# Fitting an Antibody to an ASCH Domain

A lysine projects from a surface loop of the ASCH domain-containing protein of Rothia nasimurium, offering both a hydrocarbon stem and a charged tip. Here an antibody Fv surrounds it. Every structure and binding effect below is computed, not measured.

Target sequence: MKALLNGQKTATSSLYRHYVESGEDLPGVGQTELVIDSAGQPVCLLETTRVELVEAHDVTDEFVRAEGEGFDSWDEWWRAHRDFWSQGDEGMPVTPKDLVVCQWVKLVAP

Starting Fv: VH: EVQLVESGGGLVQPGGSLRLSCAASGFSITDYAIHWVRKAPGKGLEWVARIIPYNGNTRYADSVKGRFTISADTSKNTAYLQMNSLRAEDTAVYYCSRVISSSDDDLDYWGQGTLVTVSS VL: DIQMTQSPSSLSASVGDRVTITCRASQDIGDDLAWYQEKPGKAPKLLIYSADTLASGVPSRFSGSRSGTDFTLTISSLQPEDFATYYCQQLYGRKMTFGQGTKVEIK

Structure prediction before any mutation:
Amino acid sequence: MKALLNGQKTATSSLYRHYVESGEDLPGVGQTELVIDSAGQPVCLLETTRVELVEAHDVTDEFVRAEGEGFDSWDEWWRAHRDFWSQGDEGMPVTPKDLVVCQWVKLVAP
Amino acid sequence: EVQLVESGGGLVQPGGSLRLSCAASGFSITDYAIHWVRKAPGKGLEWVARIIPYNGNTRYADSVKGRFTISADTSKNTAYLQMNSLRAEDTAVYYCSRVISSSDDDLDYWGQGTLVTVSS
Amino acid sequence: DIQMTQSPSSLSASVGDRVTITCRASQDIGDDLAWYQEKPGKAPKLLIYSADTLASGVPSRFSGSRSGTDFTLTISSLQPEDFATYYCQQLYGRKMTFGQGTKVEIK
């Protein structure tokens, strides 16, 4: 949250299979989203500027740094995200072959 | 019930062309990356190419780059490998494979393979 | 490119034996390694991914481990259906590469 508001976080990633399972479309370039906190309060408005679908091993260091989560390398990013995706979501198996939605965003309004 | 079926293999002379097909059933190819992997006689497995059919993104091994083209027709749920300027060292069984990414299934899926023989 | 050096190239073993196969990566690849089983006339079958995670439906006699850039596939008690060729595959790089294979033969 704080990294979004100070501009450190300009990208986010998610597993493509979640879109497949839910049937939702990927984010569109130009699409805006309202970010809310856990209490339901508006935090900021984001606009999607770029969307890529890649295998996890093709995620670039540029994207990793743009996520603003404190990772400096793909290796750090991958280990953290593999652990997050494989544990917190009922043990979804993930490998570097899995498809990742890389979404670039810009802050439109606080 | 997930299946991948390769076809289009055969005998071809050096310099010739051949198109392989990978017909998928039990899933939509737009949901996964599709890979081609080959096994030459007396040799090990070699990755050849990959496509993400949703957006058409491709990647090739150096040994085939410029000669092979991977593609997909999502309306037919089929991936293709167009092989041009074939060489004797391209002789192999060619497999297509789906990347593991289903929620309850952590297996890669492979077809049975199709044999390509390049011989003068 | 990341090279995988697999050893031995072949081995002979009896049913019930403990079998160990190794791969060494030419650089640090973390845990991003898979093991495959190949039998004549059949497509390769995934056994292990992420270095030590057993794929669904694979018997528990198969296990994987990592020490630095050295990876090990172990079959704790060899069964008749385990006579096959085994490959490691690195998943870390943009281009996937396989080890040259280890043929496990009946003694």

Numbering is sequential along each chain. Antibody residues carry VH or VL; all others belong to the target.

The lysine, K97, shares its loop with P93, P96 and D98. Nearby lie a strand bearing L53 and E55, and helices presenting V20, D58, W74 and W78. Each trial mutates the working design, the best so far, which begins as the starting Fv.

## CDR-H3 and its neighbors

Trial 1 makes VH Y32I/VH D108K/VL D31Q. VH Y32 grazes L99, VH D108 has no lasting contact, and VL D31 brushes R79 and R82. Judged against the working design, the set confers diminished predicted binding. No reliable pose emerges. Removing acids and adding a lysine may suit these basic patches poorly, but no mutation can be singled out.

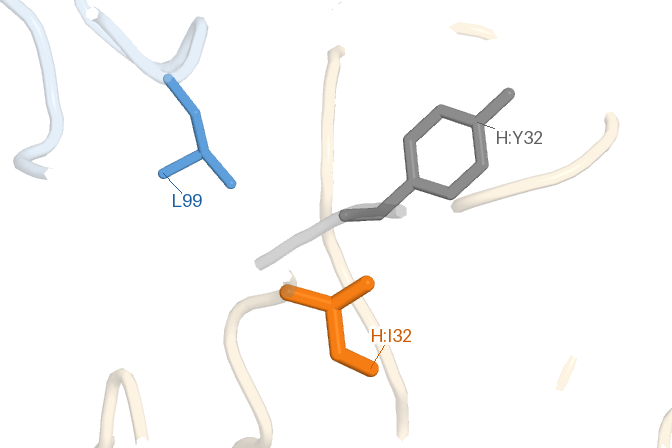
VH Y32I beside L99, with the old side chain gray, the new one orange and target residues blue. Only one of the repeated predictions is pictured each time, with dashes for its possible hydrogen bonds; only those that persist from model to model count as bonds in the text.

Trial 2 makes VH S102R, replacing a serine that lightly touches R17 and P93. Should this mutation be made, recognition of the target is predicted to deteriorate sharply. The model cannot place the variant with confidence. A long cation plausibly crowds the loop and repels R17.

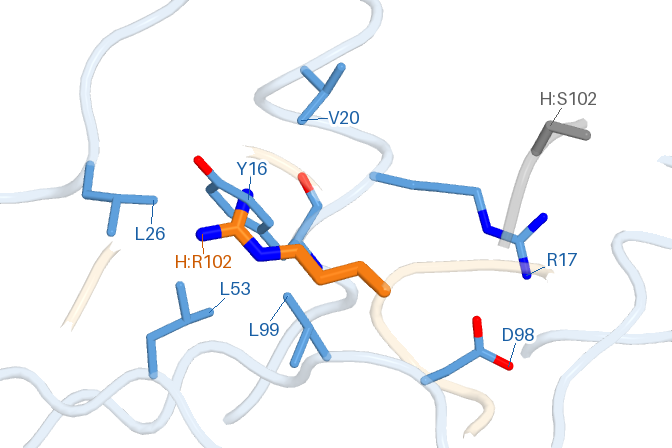
VH S102R overlaid on the earlier pose, near Y16, R17, V20 and D98.

Trial 3 makes VH I100G, where the isoleucine skims T95 and D98. This mutation is expected to strengthen the complex, and it joins the working design. The glycine hardly meets D98, but neighboring VH S101 gains hydrogen bonds to R17, D98 and the P93 backbone. Removing a branched side chain probably lets CDR-H3 settle closer.

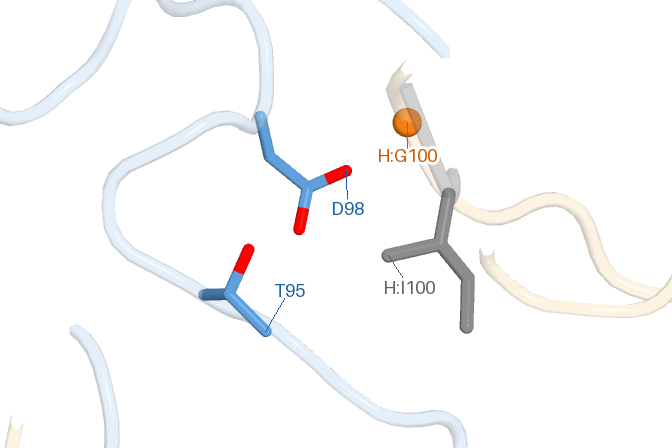
VH I100G with T95 and D98.

## CDR-L3 and the surrounding loops

Trial 4 makes VH S28T/VH D31N/VL L91D. VH S28 has no steady partner, VH D31 rests on V20, and VL L91 lies against P96 and K97. Owing to these mutations, the modeled complex weakens. VL D91 keeps both contacts, adding a salt bridge to K97 and a backbone hydrogen bond to H57. VH T28 remains idle, VH N31 shifts to Y16 and L53, and VH T30 loses its backbone bond to Y16. The new salt bridge may not repay the cost of burying an acid, though the effects cannot be separated.

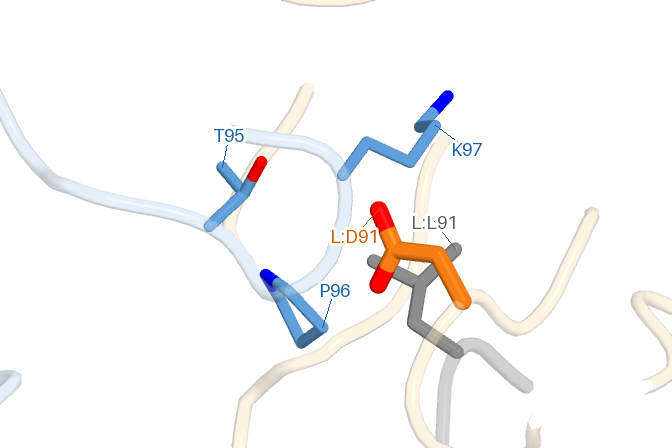
VL L91D with T95, P96 and K97.

Trial 5 makes VL R94Y, removing an arginine that lies against D58 and forms a salt bridge with it. The mutation is likely a major setback for predicted binding. No dependable pose results, perhaps because a neutral ring cannot answer the aspartate's charge.

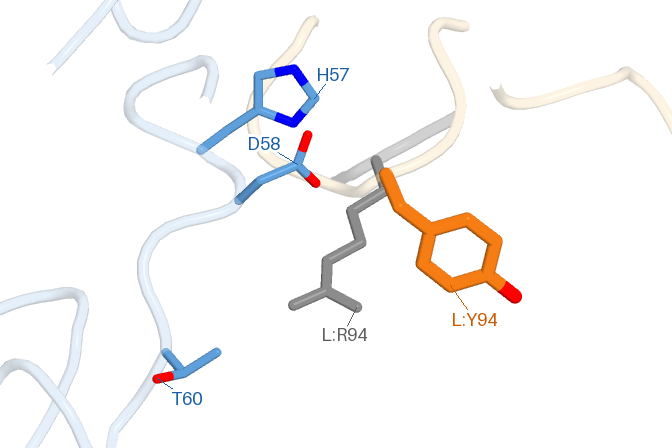
VL R94Y overlaid on the earlier pose, near H57, D58 and T60.

Trial 6 makes VH I52V/VH S103Q/VL Q89V. VH I52 nestles against L53, V54 and L99, VH S103 grazes E21 and M92, and VL Q89 hydrogen-bonds to K97. Against the target, this variant is a large predicted regression from the working design. Its placement is uncertain. One valine shortens a hydrophobic contact and the other cannot hydrogen-bond to the lysine; either could contribute.

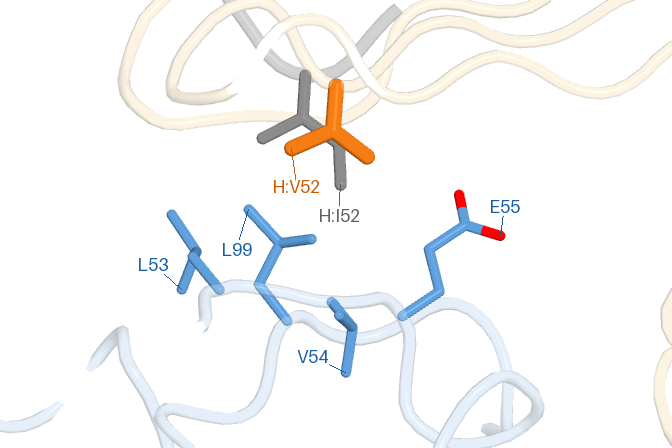
VH I52V with L53, V54, E55 and L99.

Trial 7 makes VH N55K/VL G30R/VL L91I. VH N55 hydrogen-bonds to the L53 backbone, VL G30 just reaches R79, and VL L91 covers P96 and K97. Compared with the working design, the combination lowers predicted binding. VH K55 bonds to the V51 backbone instead, while VL I91 preserves the packing and adds a backbone bond to H57. VL R30 brings positive charge near R79, a plausible but unisolated liability.

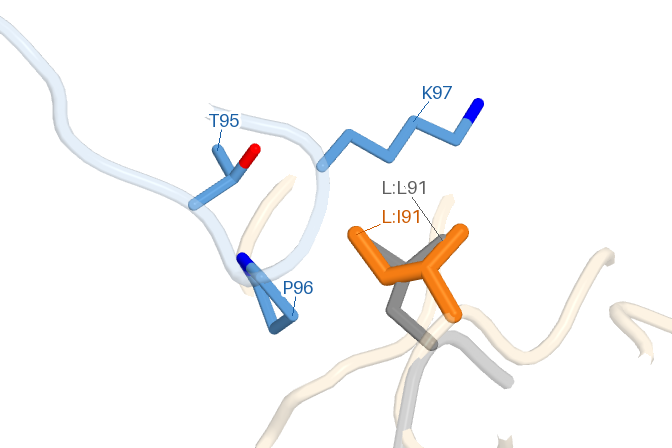
VL L91I with T95, P96 and K97.

## The rim of the interface

Trial 8 makes VH D108E, lengthening an aspartate that now lies at the edge of contact with K97. With this change, recognition is predicted to deteriorate greatly. The model finds no trustworthy pose, and the contacts do not explain why so conservative a change costs so much.

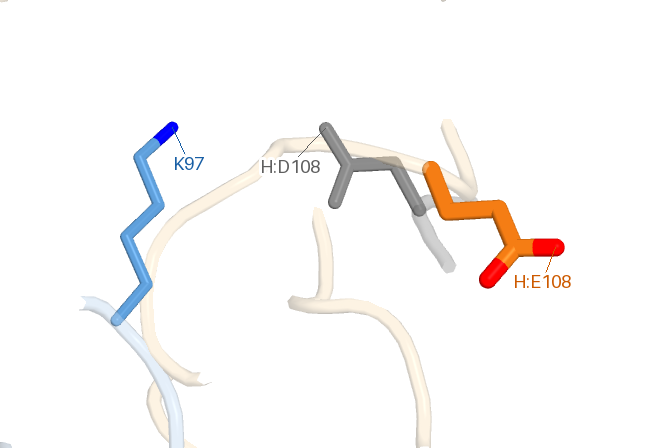
VH D108E overlaid on the earlier pose, near K97.

Trial 9 makes VL D32T. The aspartate hydrogen-bonds to W78 and leans on P96. The mutation is expected to weaken the complex severely. The binding arrangement is unresolved; losing the bond to W78 may matter in this background.

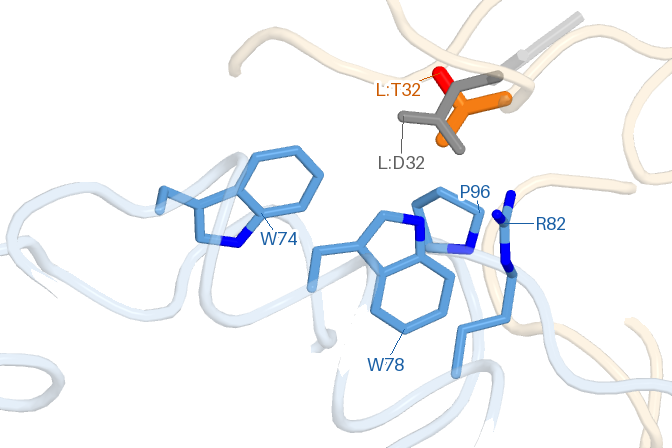
VL D32T overlaid on the earlier pose, near W74, W78, R82 and P96.

Trial 10 makes VL A55E, at a CDR-L2 position with no persistent target contact. Owing to this mutation, the modeled complex weakens greatly. No convincing pose is found, and direct contacts offer no explanation.

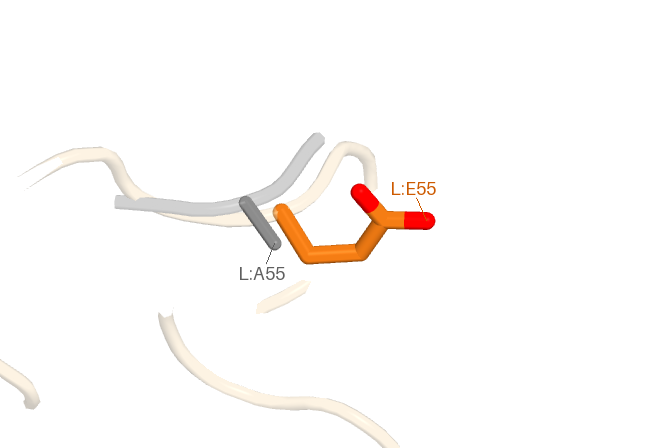
VL A55E overlaid on the earlier pose, with no target residue close enough to draw.

Trial 11 makes VH N57I. The asparagine, initially bonded to the L53 backbone, only brushes L53 in the working design. The mutation is likely a serious setback for predicted affinity. The pose is again uncertain. An exposed strand edge may prefer a polar neighbor to a branched hydrocarbon.

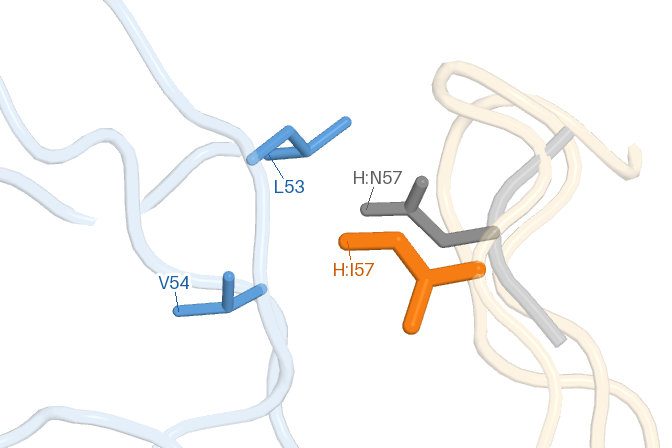
VH N57I overlaid on the earlier pose, near L53 and V54.

## The K97 loop and its flanks

Trial 12 makes VH D31N/VL D32T/VL Q89E. VH D31 rests on V20, VL D32 engages W78 and P96, and VL Q89 hydrogen-bonds to K97. Against the target, the set is a predicted improvement, and all three mutations are carried forward. VH N31 stays on V20, VL T32 fits against W74 and P96, and VL E89 forms a salt bridge with K97. Unmutated VL D31 gains a salt bridge to R82.

Glutamate keeps glutamine's reach while adding a complementary charge, which may help. No single mutation can take the credit, however. VL D32T fares badly alone, so its effect evidently depends on its company.

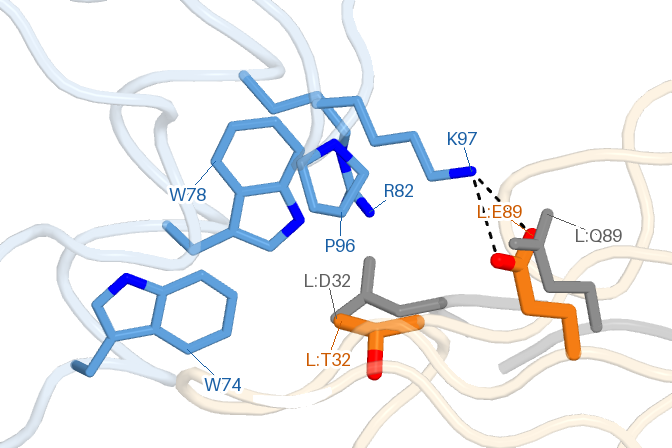
VL D32T/VL Q89E with W74, W78, R82, P96 and K97.

Trial 13 makes VH V99P, where the valine lies against K97. Judged against the working design, it confers essentially no change in predicted binding, and the valine stays. Proline keeps the contact, suggesting that either compact nonpolar residue can flank the lysine. VH N31 gains a hydrogen bond to Y16, while VH S101 loses its bonds to P93 and D98, so these appear not to be indispensable.

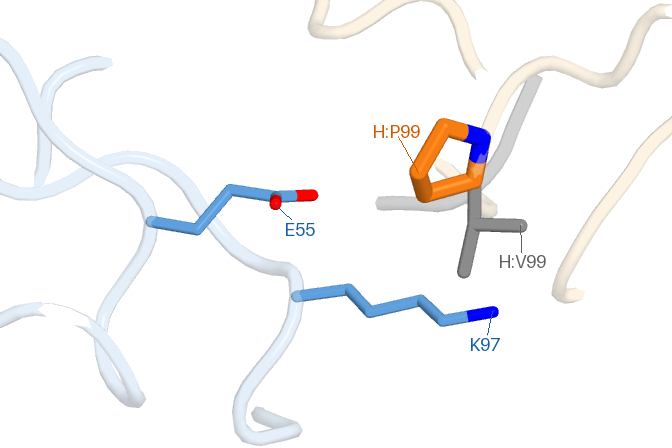
VH V99P with E55 and K97.

Trial 14 makes VH N31W/VH S101F/VH S103W. VH N31 touches V20, VH S101 hydrogen-bonds to R17, D98 and the P93 backbone, and VH S103 skims M92. Should these mutations be made, recognition is predicted to fall steeply. The rings all find partners: VH W31 meets Y16 and L26, VH F101 meets R17, and VH W103 meets V20 and E21. Yet the VH S101 bonds vanish, VH I52 leaves L99, and VH L107 leaves P93 and T95. Despite some gains elsewhere, the combined bulk seems to displace a better fit.

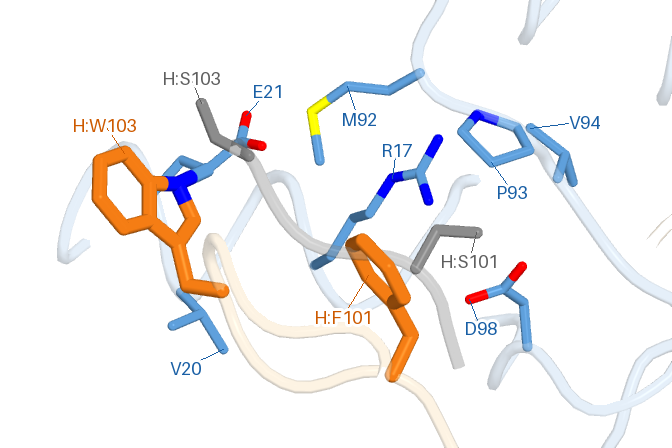
VH S101F/VH S103W with R17, V20, E21, M92, P93 and D98.

Trial 15 makes VH D108E in the present background, where the aspartate has no steady target contact. The mutation is expected to strengthen the complex, and it is retained. VH E108 forms a salt bridge with K97, and framework residue VL Y36 gains a hydrogen bond to the same lysine, although VL Y49 loses contact with T95. The extra methylene apparently supplies the needed reach. Since the same mutation is strongly disfavored in trial 8, the mutations from trial 12 presumably create a geometry that accepts it.

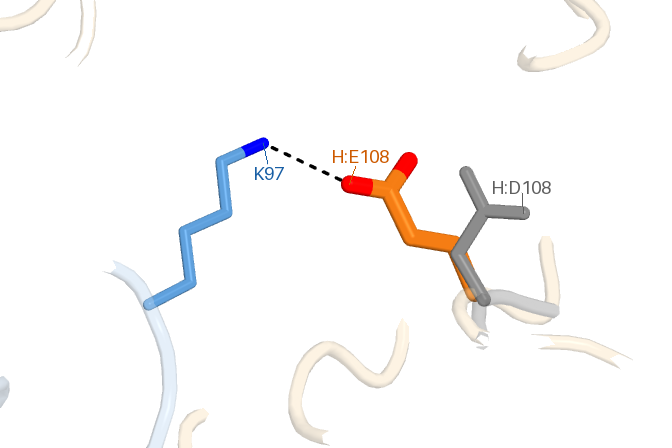
VH D108E with K97.

Trial 16 makes VL G30Y, at a glycine that now grazes D75. Owing to this mutation, the modeled complex weakens drastically. The tyrosine lies against D75, and VH N31 and VH D105 pick up Y16 and T95, respectively. However, VH D105 also nears the like-charged D98, VH S101 loses its backbone-mediated bonds to P93 and D98, and VH L107 leaves P93. Bulk here may tilt the whole Fv, disturbing distant CDR-H3.

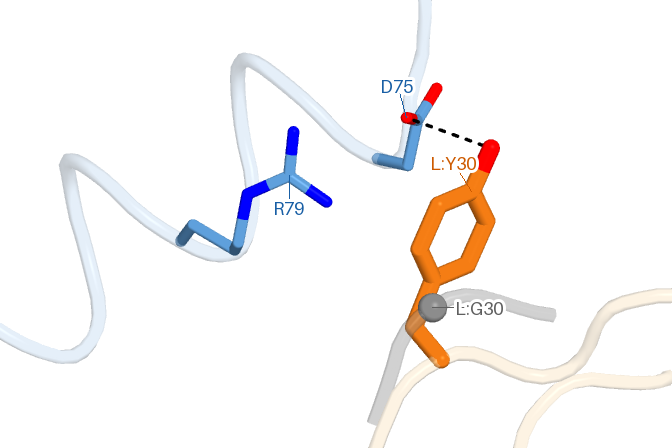
VL G30Y with D75 and R79.

Trial 17 makes VH S103D, replacing a serine now resting on M92. For predicted binding the mutation is likely a wash, and the serine stays. The aspartate keeps the M92 contact but approaches the like-charged E21. Solvent exposure may soften that repulsion.

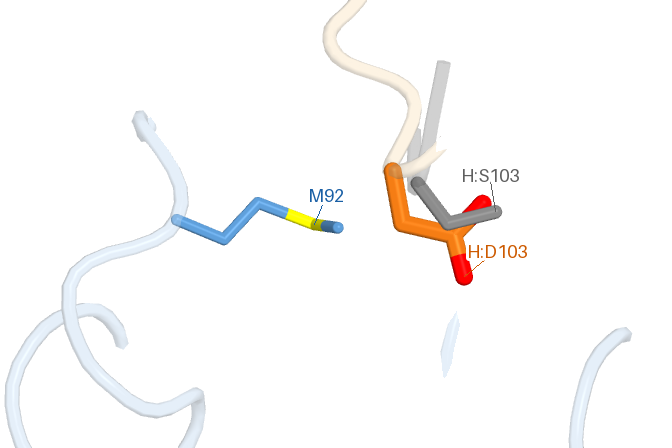
VH S103D with M92.

## What the target wants

The best design comes from trial 15 and carries VH D31N/VH I100G/VH D108E/VL D32T/VL Q89E. Its modeled interface is confident, and its predicted binding is far better than that of the starting Fv.

Final Fv: VH: EVQLVESGGGLVQPGGSLRLSCAASGFSITNYAIHWVRKAPGKGLEWVARIIPYNGNTRYADSVKGRFTISADTSKNTAYLQMNSLRAEDTAVYYCSRVGSSSDDDLEYWGQGTLVTVSS VL: DIQMTQSPSSLSASVGDRVTITCRASQDIGDTLAWYQEKPGKAPKLLIYSADTLASGVPSRFSGSRSGTDFTLTISSLQPEDFATYYCEQLYGRKMTFGQGTKVEIK

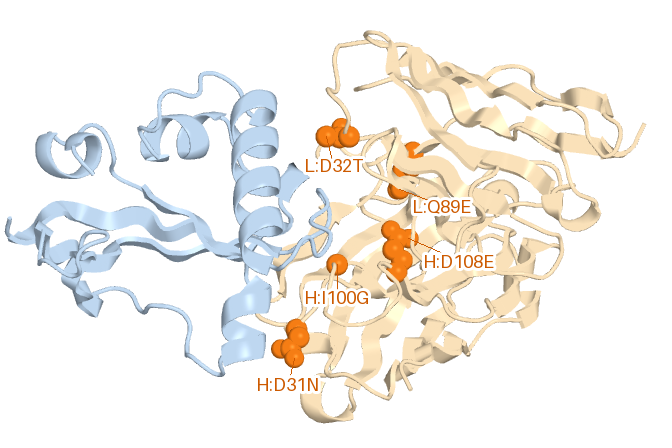
The final complex, with the target pale blue, the Fv pale orange and side chains that differ from the start as orange spheres.

The predictions favor a pocket around K97, with VL E89, VH E108 and VL Y36 meeting its charge and nonpolar VH V99, VL L91 and VL M96 alongside. They favor glycine at VH 100 and small residues at VH 101 and VH 102.

Along the target's strand, the favored design keeps hydrophobic VH I52 and VH Y54 against L53 and polar VH N55 and VH N57 nearby. VH H35, VH R50 and VH R59 answer the acidic E55 and D58. VL R94 is also worth keeping, although its salt bridge is absent from the final model. On the helical flank, VL T32 and VL Y92 meet W74, and acidic VL D31 pairs with R82.

The predictions disfavor positive charge near R17 or R79, large side chains at VL 30, and multiple aromatic additions to CDR-H1 and CDR-H3. They support VL D32T and VH D108E only alongside the other retained mutations, so neither should be transplanted alone.